Q: The target is a peptidase S24/S26A/S26B/S26C domain-containing protein from an Actinomycetota bacterium.

Target sequence: MYQGWLGQGWLGHNGVVWWRPNTWGIAKVEGLSMVPTLAPRDKILVHYGAHWGVGDIVLVSQGLRTDVKRVTQVTGQEVWVEGDNALVSIDSRQYGSIAIEQVVAKAIVRLPNLRWKFGSRTKQ

Starting minibinder: MIDEYIFERNGYRFVLIDEPGEPMSLRVEAPDGDELYKKLPDLSDEEVVDIFANYAGIPKEAAQ

A: All structures and binding outcomes here come from computation, not experiment.

Q: The first mutant combines p.Glu46Ser, in the binder's helix, with p.Ala62Leu, in a loop. Neither original residue keeps steady contact with the target. What happens?

A: The modelled interface improves, and this becomes the parent sequence. Ser46 makes no lasting contact, while Leu62 lies against target Ile57, Ala107, Val109 and Arg110. Binder Glu8 also gains a salt bridge to target Arg115. Added hydrophobic contact is a plausible reason, though the two mutations are not tested separately.

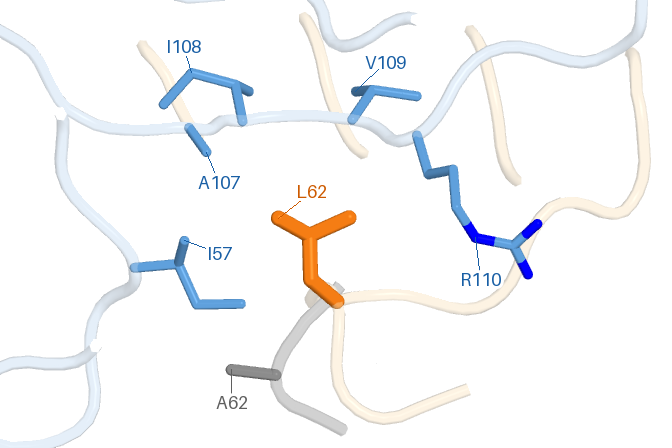
The p.Ala62Leu site, with the old side chain gray, the new one orange, and target Ile57, Ala107, Ile108, Val109 and Arg110 blue. Dashes in these pictures mark polar contacts in a single prediction; only those that persist from model to model count as bonds in the text.

Q: What about p.Val28Ile, at a third-strand position with no consistent target contact?

A: Predicted binding is essentially unchanged, so the parent sequence stays. Isoleucine does not engage the target either, and the loss of binder Glu8's salt bridge appears to cost little.

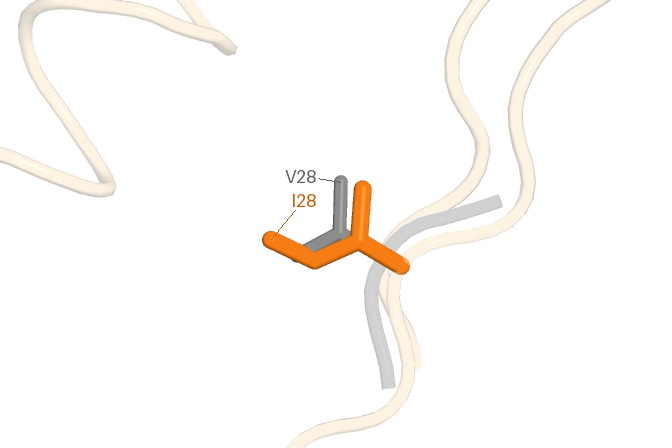
The p.Val28Ile site, with no target residue near enough to show.

Q: Binder Leu16, in the second strand, touches target Ile26, Leu45 and Leu111. How does p.Leu16Phe fare?

A: It is predicted to bind more weakly and is dropped. The ring keeps those partners and adds target Leu114, but binder Phe7, Met24 and Leu40 lose some of their contacts. The extra bulk probably disturbs its neighbours.

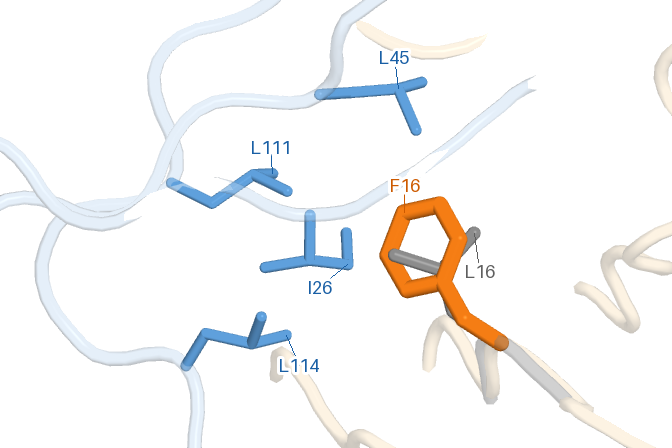
The p.Leu16Phe mutation among target Ile26, Leu45, Leu111 and Leu114.

Q: And p.Met24Val, where the binder's loop methionine lies along target Trp24, Gly25 and Ile26?

A: The modelled interface deteriorates, so methionine stays. Valine reaches only target Trp24, and seems too short to cover the rest of that strand.

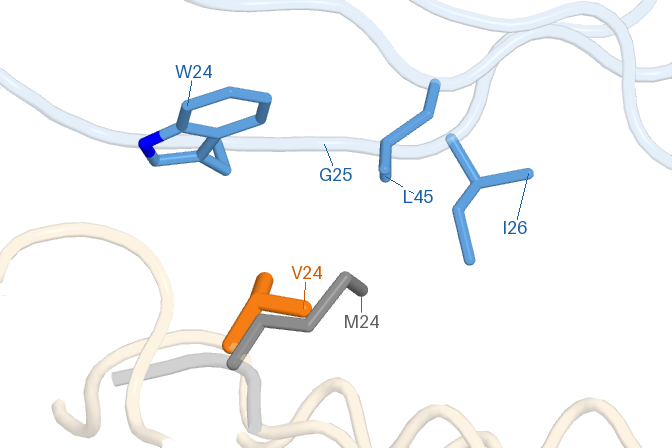
The p.Met24Val mutation beside target Trp24, Gly25, Ile26 and Leu45.

Q: Binder Arg9, in the first strand, touches target Pro112. In the helix, Asp45 hydrogen-bonds to target His47, forms a salt bridge with Lys106 and touches Ile108. What do p.Arg9Leu and p.Asp45Phe do together?

A: Predicted binding is greatly reduced, and both are discarded. The binder cannot be placed reliably, so its new contacts are unknown. Phenylalanine cannot supply aspartate's polar interactions, but either mutation could be responsible.

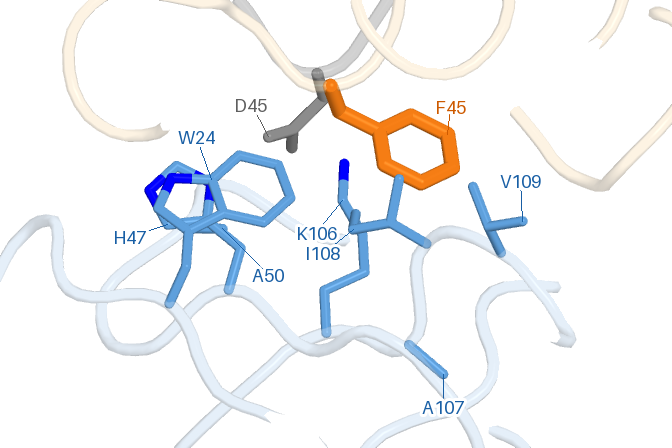
The p.Asp45Phe mutation superimposed on the parent's pose, near target Trp24, His47, Lys106 and Ile108.

Q: Binder Tyr37, in the fourth strand, has no regular partner on the target. What follows from p.Tyr37Glu?

A: The mutant is predicted to bind more weakly and is set aside. Glu37 forms a salt bridge with target Arg121, but binder Phe7 trades target Pro112 and Leu114 for Leu111, which binder Leu16 loses. The charge pair apparently fails to offset the altered packing.

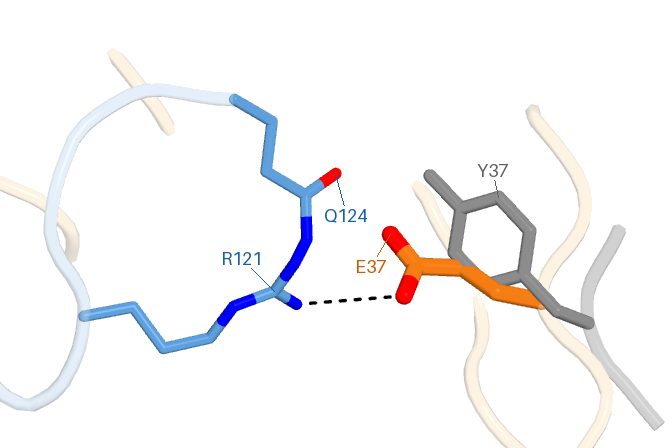
The p.Tyr37Glu mutation with target Arg121 and Gln124.

Q: In the first strand, binder Ile2 only grazes target Phe118, Gly119, Ser120 and Thr122. What does p.Ile2His do?

A: Predicted binding is about the same, and the parent sequence stands. Histidine makes backbone hydrogen bonds with target Gly119 and Ser120, hydrogen-bonds to Thr122 and rests against Ser120 through Thr122. These bonds may merely replace ones to water.

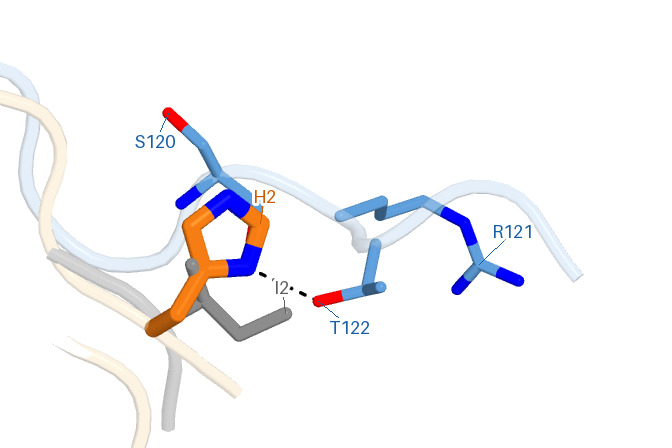
The p.Ile2His mutation alongside target Ser120, Arg121 and Thr122.

Q: What about p.Asp45Pro alone, replacing the helix residue that meets target His47, Lys106 and Ile108?

A: The modelled interface deteriorates sharply, so aspartate remains. Proline touches target Trp24, His47 and Ile108, but the hydrogen bond and salt bridge vanish. The binder also shifts, losing interactions with target Asn22, Arg115 and Lys117. Aspartate's polar bonds likely help position it, though proline's backbone constraints may matter too.

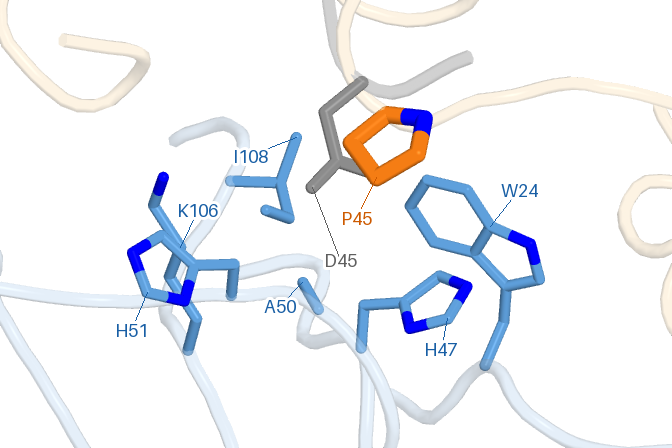
The p.Asp45Pro mutation near target Trp24, His47, Lys106 and Ile108.

Q: Binder Leu40, in a loop, touches target Trp24 and Leu45, and its backbone hydrogen-bonds to that tryptophan. How does p.Leu40Val compare?

A: Predicted binding is reduced, and leucine is retained. Valine still touches target Trp24 but loses Leu45 and the hydrogen bond. A shorter side chain that branches next to the backbone probably fits this spot less well.

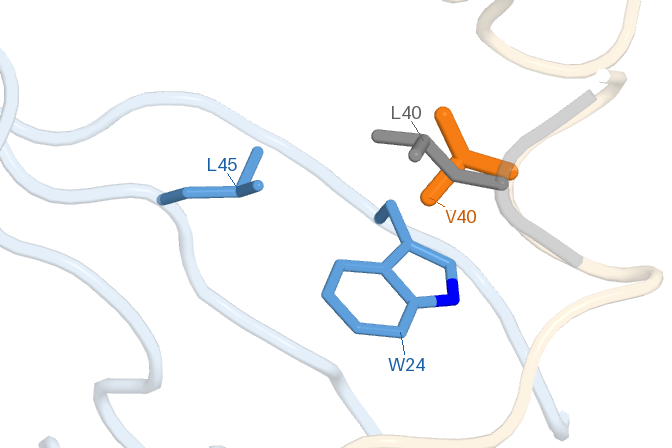
The p.Leu40Val mutation with target Trp24 and Leu45.

Q: The binder's helix residue Val48 sits against target Trp24, while Leu62 covers target Ile57, Ala107, Val109 and Arg110. What happens with p.Val48Glu plus p.Leu62Ala?

A: This mutant is predicted to bind far more weakly and is rejected. No trustworthy arrangement of the complex emerges. Putting a charge in a hydrophobic contact and removing leucine's packing could both hurt, and their effects cannot be separated.

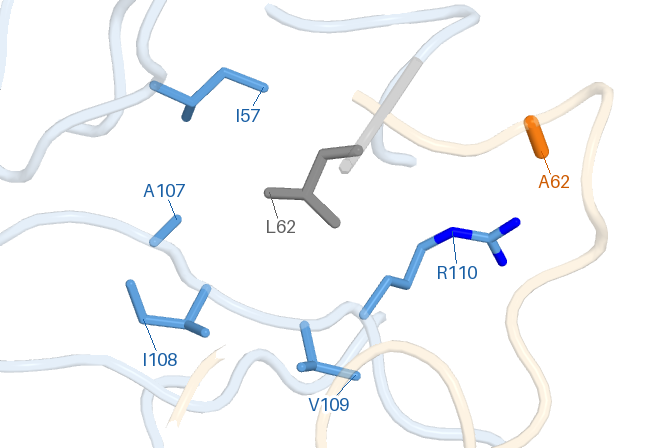
The p.Leu62Ala mutation overlaid on the parent's pose, with target Ile57 and Ala107 through Arg110.

Q: Binder Phe52, also in the helix, meets target Leu45, Val109 and Leu111. What comes of p.Phe52Tyr?

A: The modelled interface deteriorates, so phenylalanine stays. Tyrosine loses target Leu45, and binder Phe7, Leu16 and Ile58 lose contacts with the target loop spanning Leu111 to Leu114. The hydroxyl is probably unwelcome in such nonpolar surroundings.

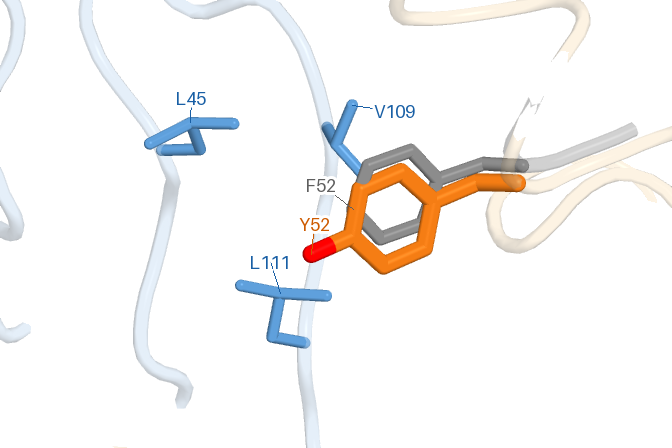
The p.Phe52Tyr mutation facing target Leu45, Val109 and Leu111.

Q: And the opposite exchange, p.Tyr5Phe, where the first-strand tyrosine touches target Ile26, Leu114 and Trp116?

A: Predicted binding is reduced, and the mutation is not kept. Phenylalanine has the same partners, so its own contacts do not explain the result. Binder Phe7 and Leu16 lose contacts with that same target loop, suggesting an indirect role for the hydroxyl.

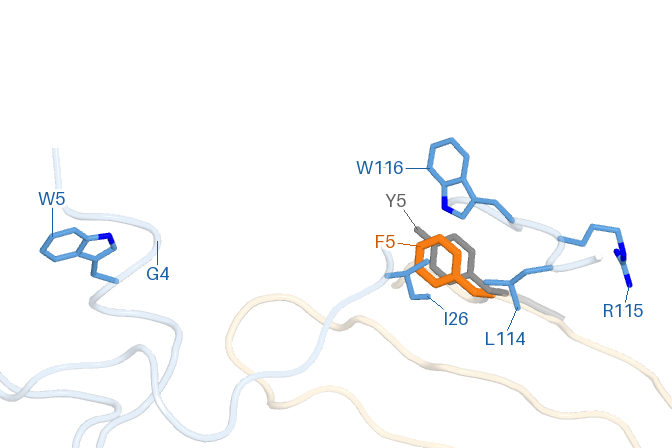
The p.Tyr5Phe mutation near target Ile26, Leu114, Arg115 and Trp116.

Q: Binder Arg13, in the second strand, has no persistent target contact in the parent sequence. What does reversing its charge with p.Arg13Glu do?

A: The mutant is predicted to bind more tightly and becomes the parent sequence. Glu13 just brushes target Arg115. Binder Asp3 gains a hydrogen bond to target Trp116 and binder Glu61 a salt bridge to target Arg110, while binder Glu8 loses its bridge. In the starting design Arg13 lies near target Lys117, so an acidic residue likely suits this positive stretch better.

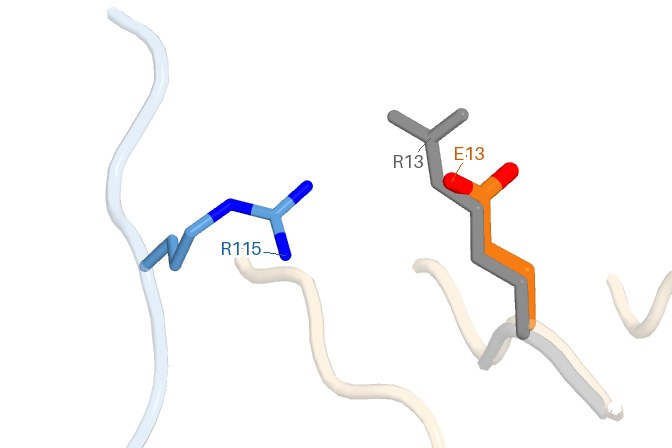
The p.Arg13Glu mutation beside target Arg115.

Q: How about p.Val48Ile, which adds one carbon where the helix meets target Trp24?

A: Predicted binding is greatly reduced, so valine remains. Isoleucine touches target Ile108 instead of Trp24. Binder Leu16 loses target Ile26 and Leu45, and binder Met24 loses target Gly25. The space seems too tight for even this small addition.

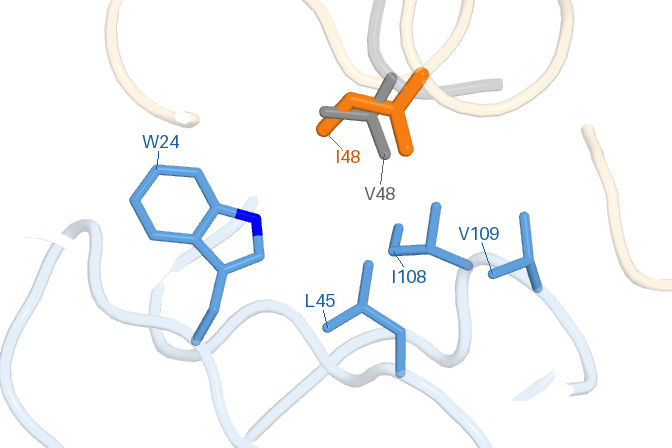
The p.Val48Ile mutation among target Trp24, Leu45, Ile108 and Val109.

Q: Binder Glu4, in the first strand, pairs its backbone with target Lys117 and hydrogen-bonds to Thr122. What if p.Glu4Asn accompanies p.Leu40Ile, at the leucine touching target Trp24 and Leu45?

A: The modelled interface deteriorates severely, and neither is carried forward. Asn4 only skims the target, and binder Ile2 loses its backbone bond to target Gly119. Ile40, like valine earlier, loses target Leu45 and the hydrogen bond to Trp24. Looser strand pairing and poorer loop packing may both contribute.

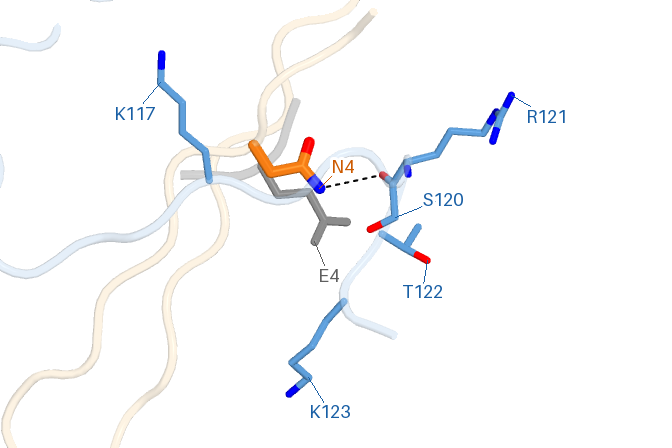
The p.Glu4Asn mutation with target Lys117 and Ser120 through Lys123.

Q: On the same strand, binder Asp3 touches and hydrogen-bonds to target Trp116. What is the effect of p.Asp3Asn?

A: Predicted binding is practically unchanged, leaving the parent sequence in place. Asparagine holds no steady contact with the target, which suggests that this interaction contributes little.

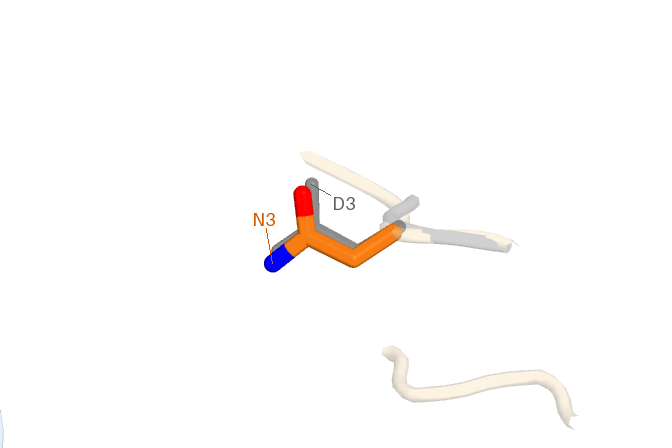
The p.Asp3Asn site, with the parent overlaid on the mutant's pose and no target residue close enough to show.

Q: Binder Arg27, in the third strand, has no stable target contact. The loop residue Pro41 rests on target Trp24, with a backbone hydrogen bond to Asn22. How do p.Arg27Asn and p.Pro41Asn fare?

A: Together they are predicted to bind much more weakly and are dropped. Asn27 stays out of the interface. Asn41 hydrogen-bonds to target Asn22 and Trp24, but proline's packing on the tryptophan disappears, as does binder Leu40's backbone bond. Losing the rigid, nonpolar ring may matter, although an effect of Asn27 on the fold cannot be excluded.

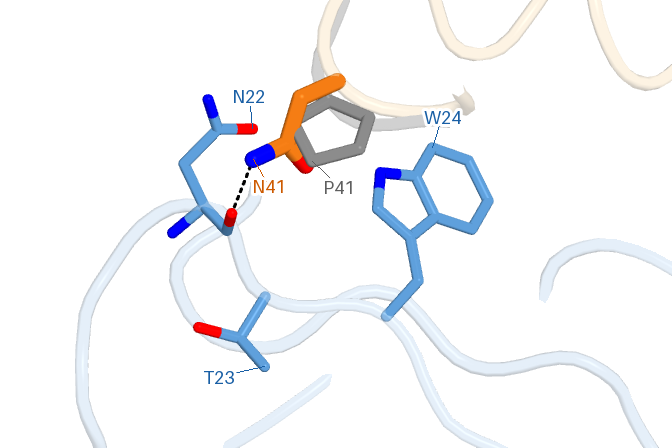
The p.Pro41Asn mutation next to target Asn22, Thr23 and Trp24.

Q: Binder Glu61, in the C-terminal loop, forms a salt bridge with target Arg110. What happens with p.Glu61Phe?

A: Predicted binding is improved, making this the parent sequence. The salt bridge goes, but the ring settles against target Thr37, Leu38, Ile57 and Ala107 through Arg110. Binder Leu62 gives up target Leu38 and Ile108 and gains a backbone hydrogen bond to Arg70. Covering this largely hydrophobic patch probably outweighs the losses, which include binder Leu40's backbone bond.

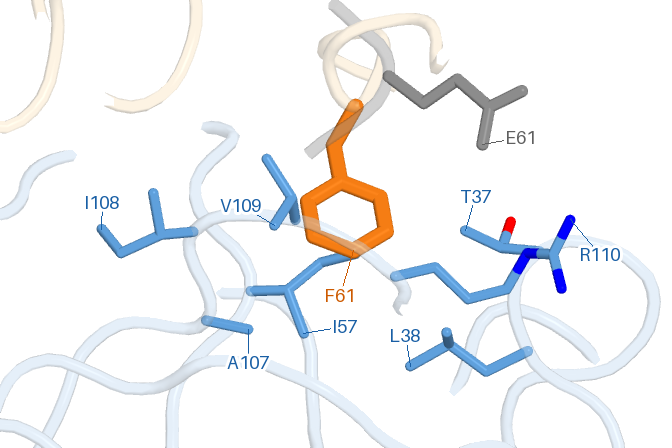
The p.Glu61Phe mutation amid target Thr37, Leu38, Ile57 and Ala107 through Arg110.

Q: Which design is best overall?

A: The one carrying p.Arg13Glu, p.Glu46Ser, p.Glu61Phe and p.Ala62Leu. It is predicted to bind far more tightly than the start, and its interface is modelled with confidence.

Final sequence: MIDEYIFERNGYEFVLIDEPGEPMSLRVEAPDGDELYKKLPDLSDSEVVDIFANYAGIPKFLAQ

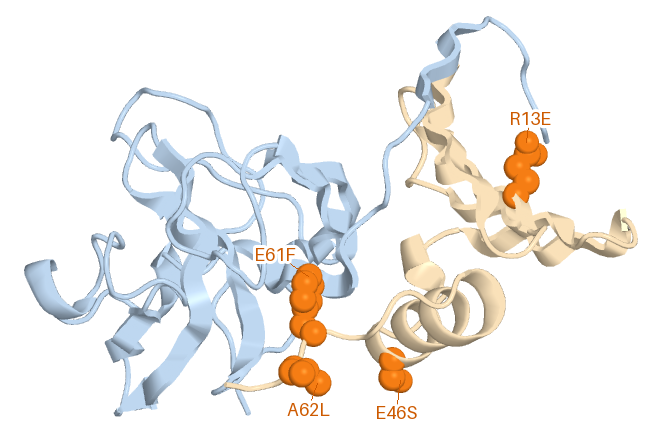
The whole final complex, with the target pale blue, the binder pale orange and side chains that differ from the start as orange spheres.

Q: What does this target want from a binder?

A: The predictions favor a closely fitted hydrophobic centre. Binder Tyr5, Phe7, Leu16, Met24, Leu40, Pro41, Val48 and Phe52 cover the target around Trp24, Ile26, Leu45 and Leu111 to Leu114. Shape appears as important as hydrophobicity: predicted binding falls with more bulk at binder positions 16 or 48, valine at 24 or 40, a hydroxyl added at 52 or one removed at 5.

Around that centre, the models favor backbone pairing of binder positions 2, 4 and 6 with target Gly119, Lys117 and Arg115, and aspartate at 45 facing target His47 and Lys106. They prefer glutamate to arginine at 13, near the target's basic strand, and phenylalanine at 61, beside Leu62, for the patch around target Leu38, Ile57 and Val109.

They argue against proline at binder position 45 and against gaining peripheral polar bonds at the expense of central packing. On this target, an extra hydrogen bond or salt bridge is no guarantee of tighter predicted binding.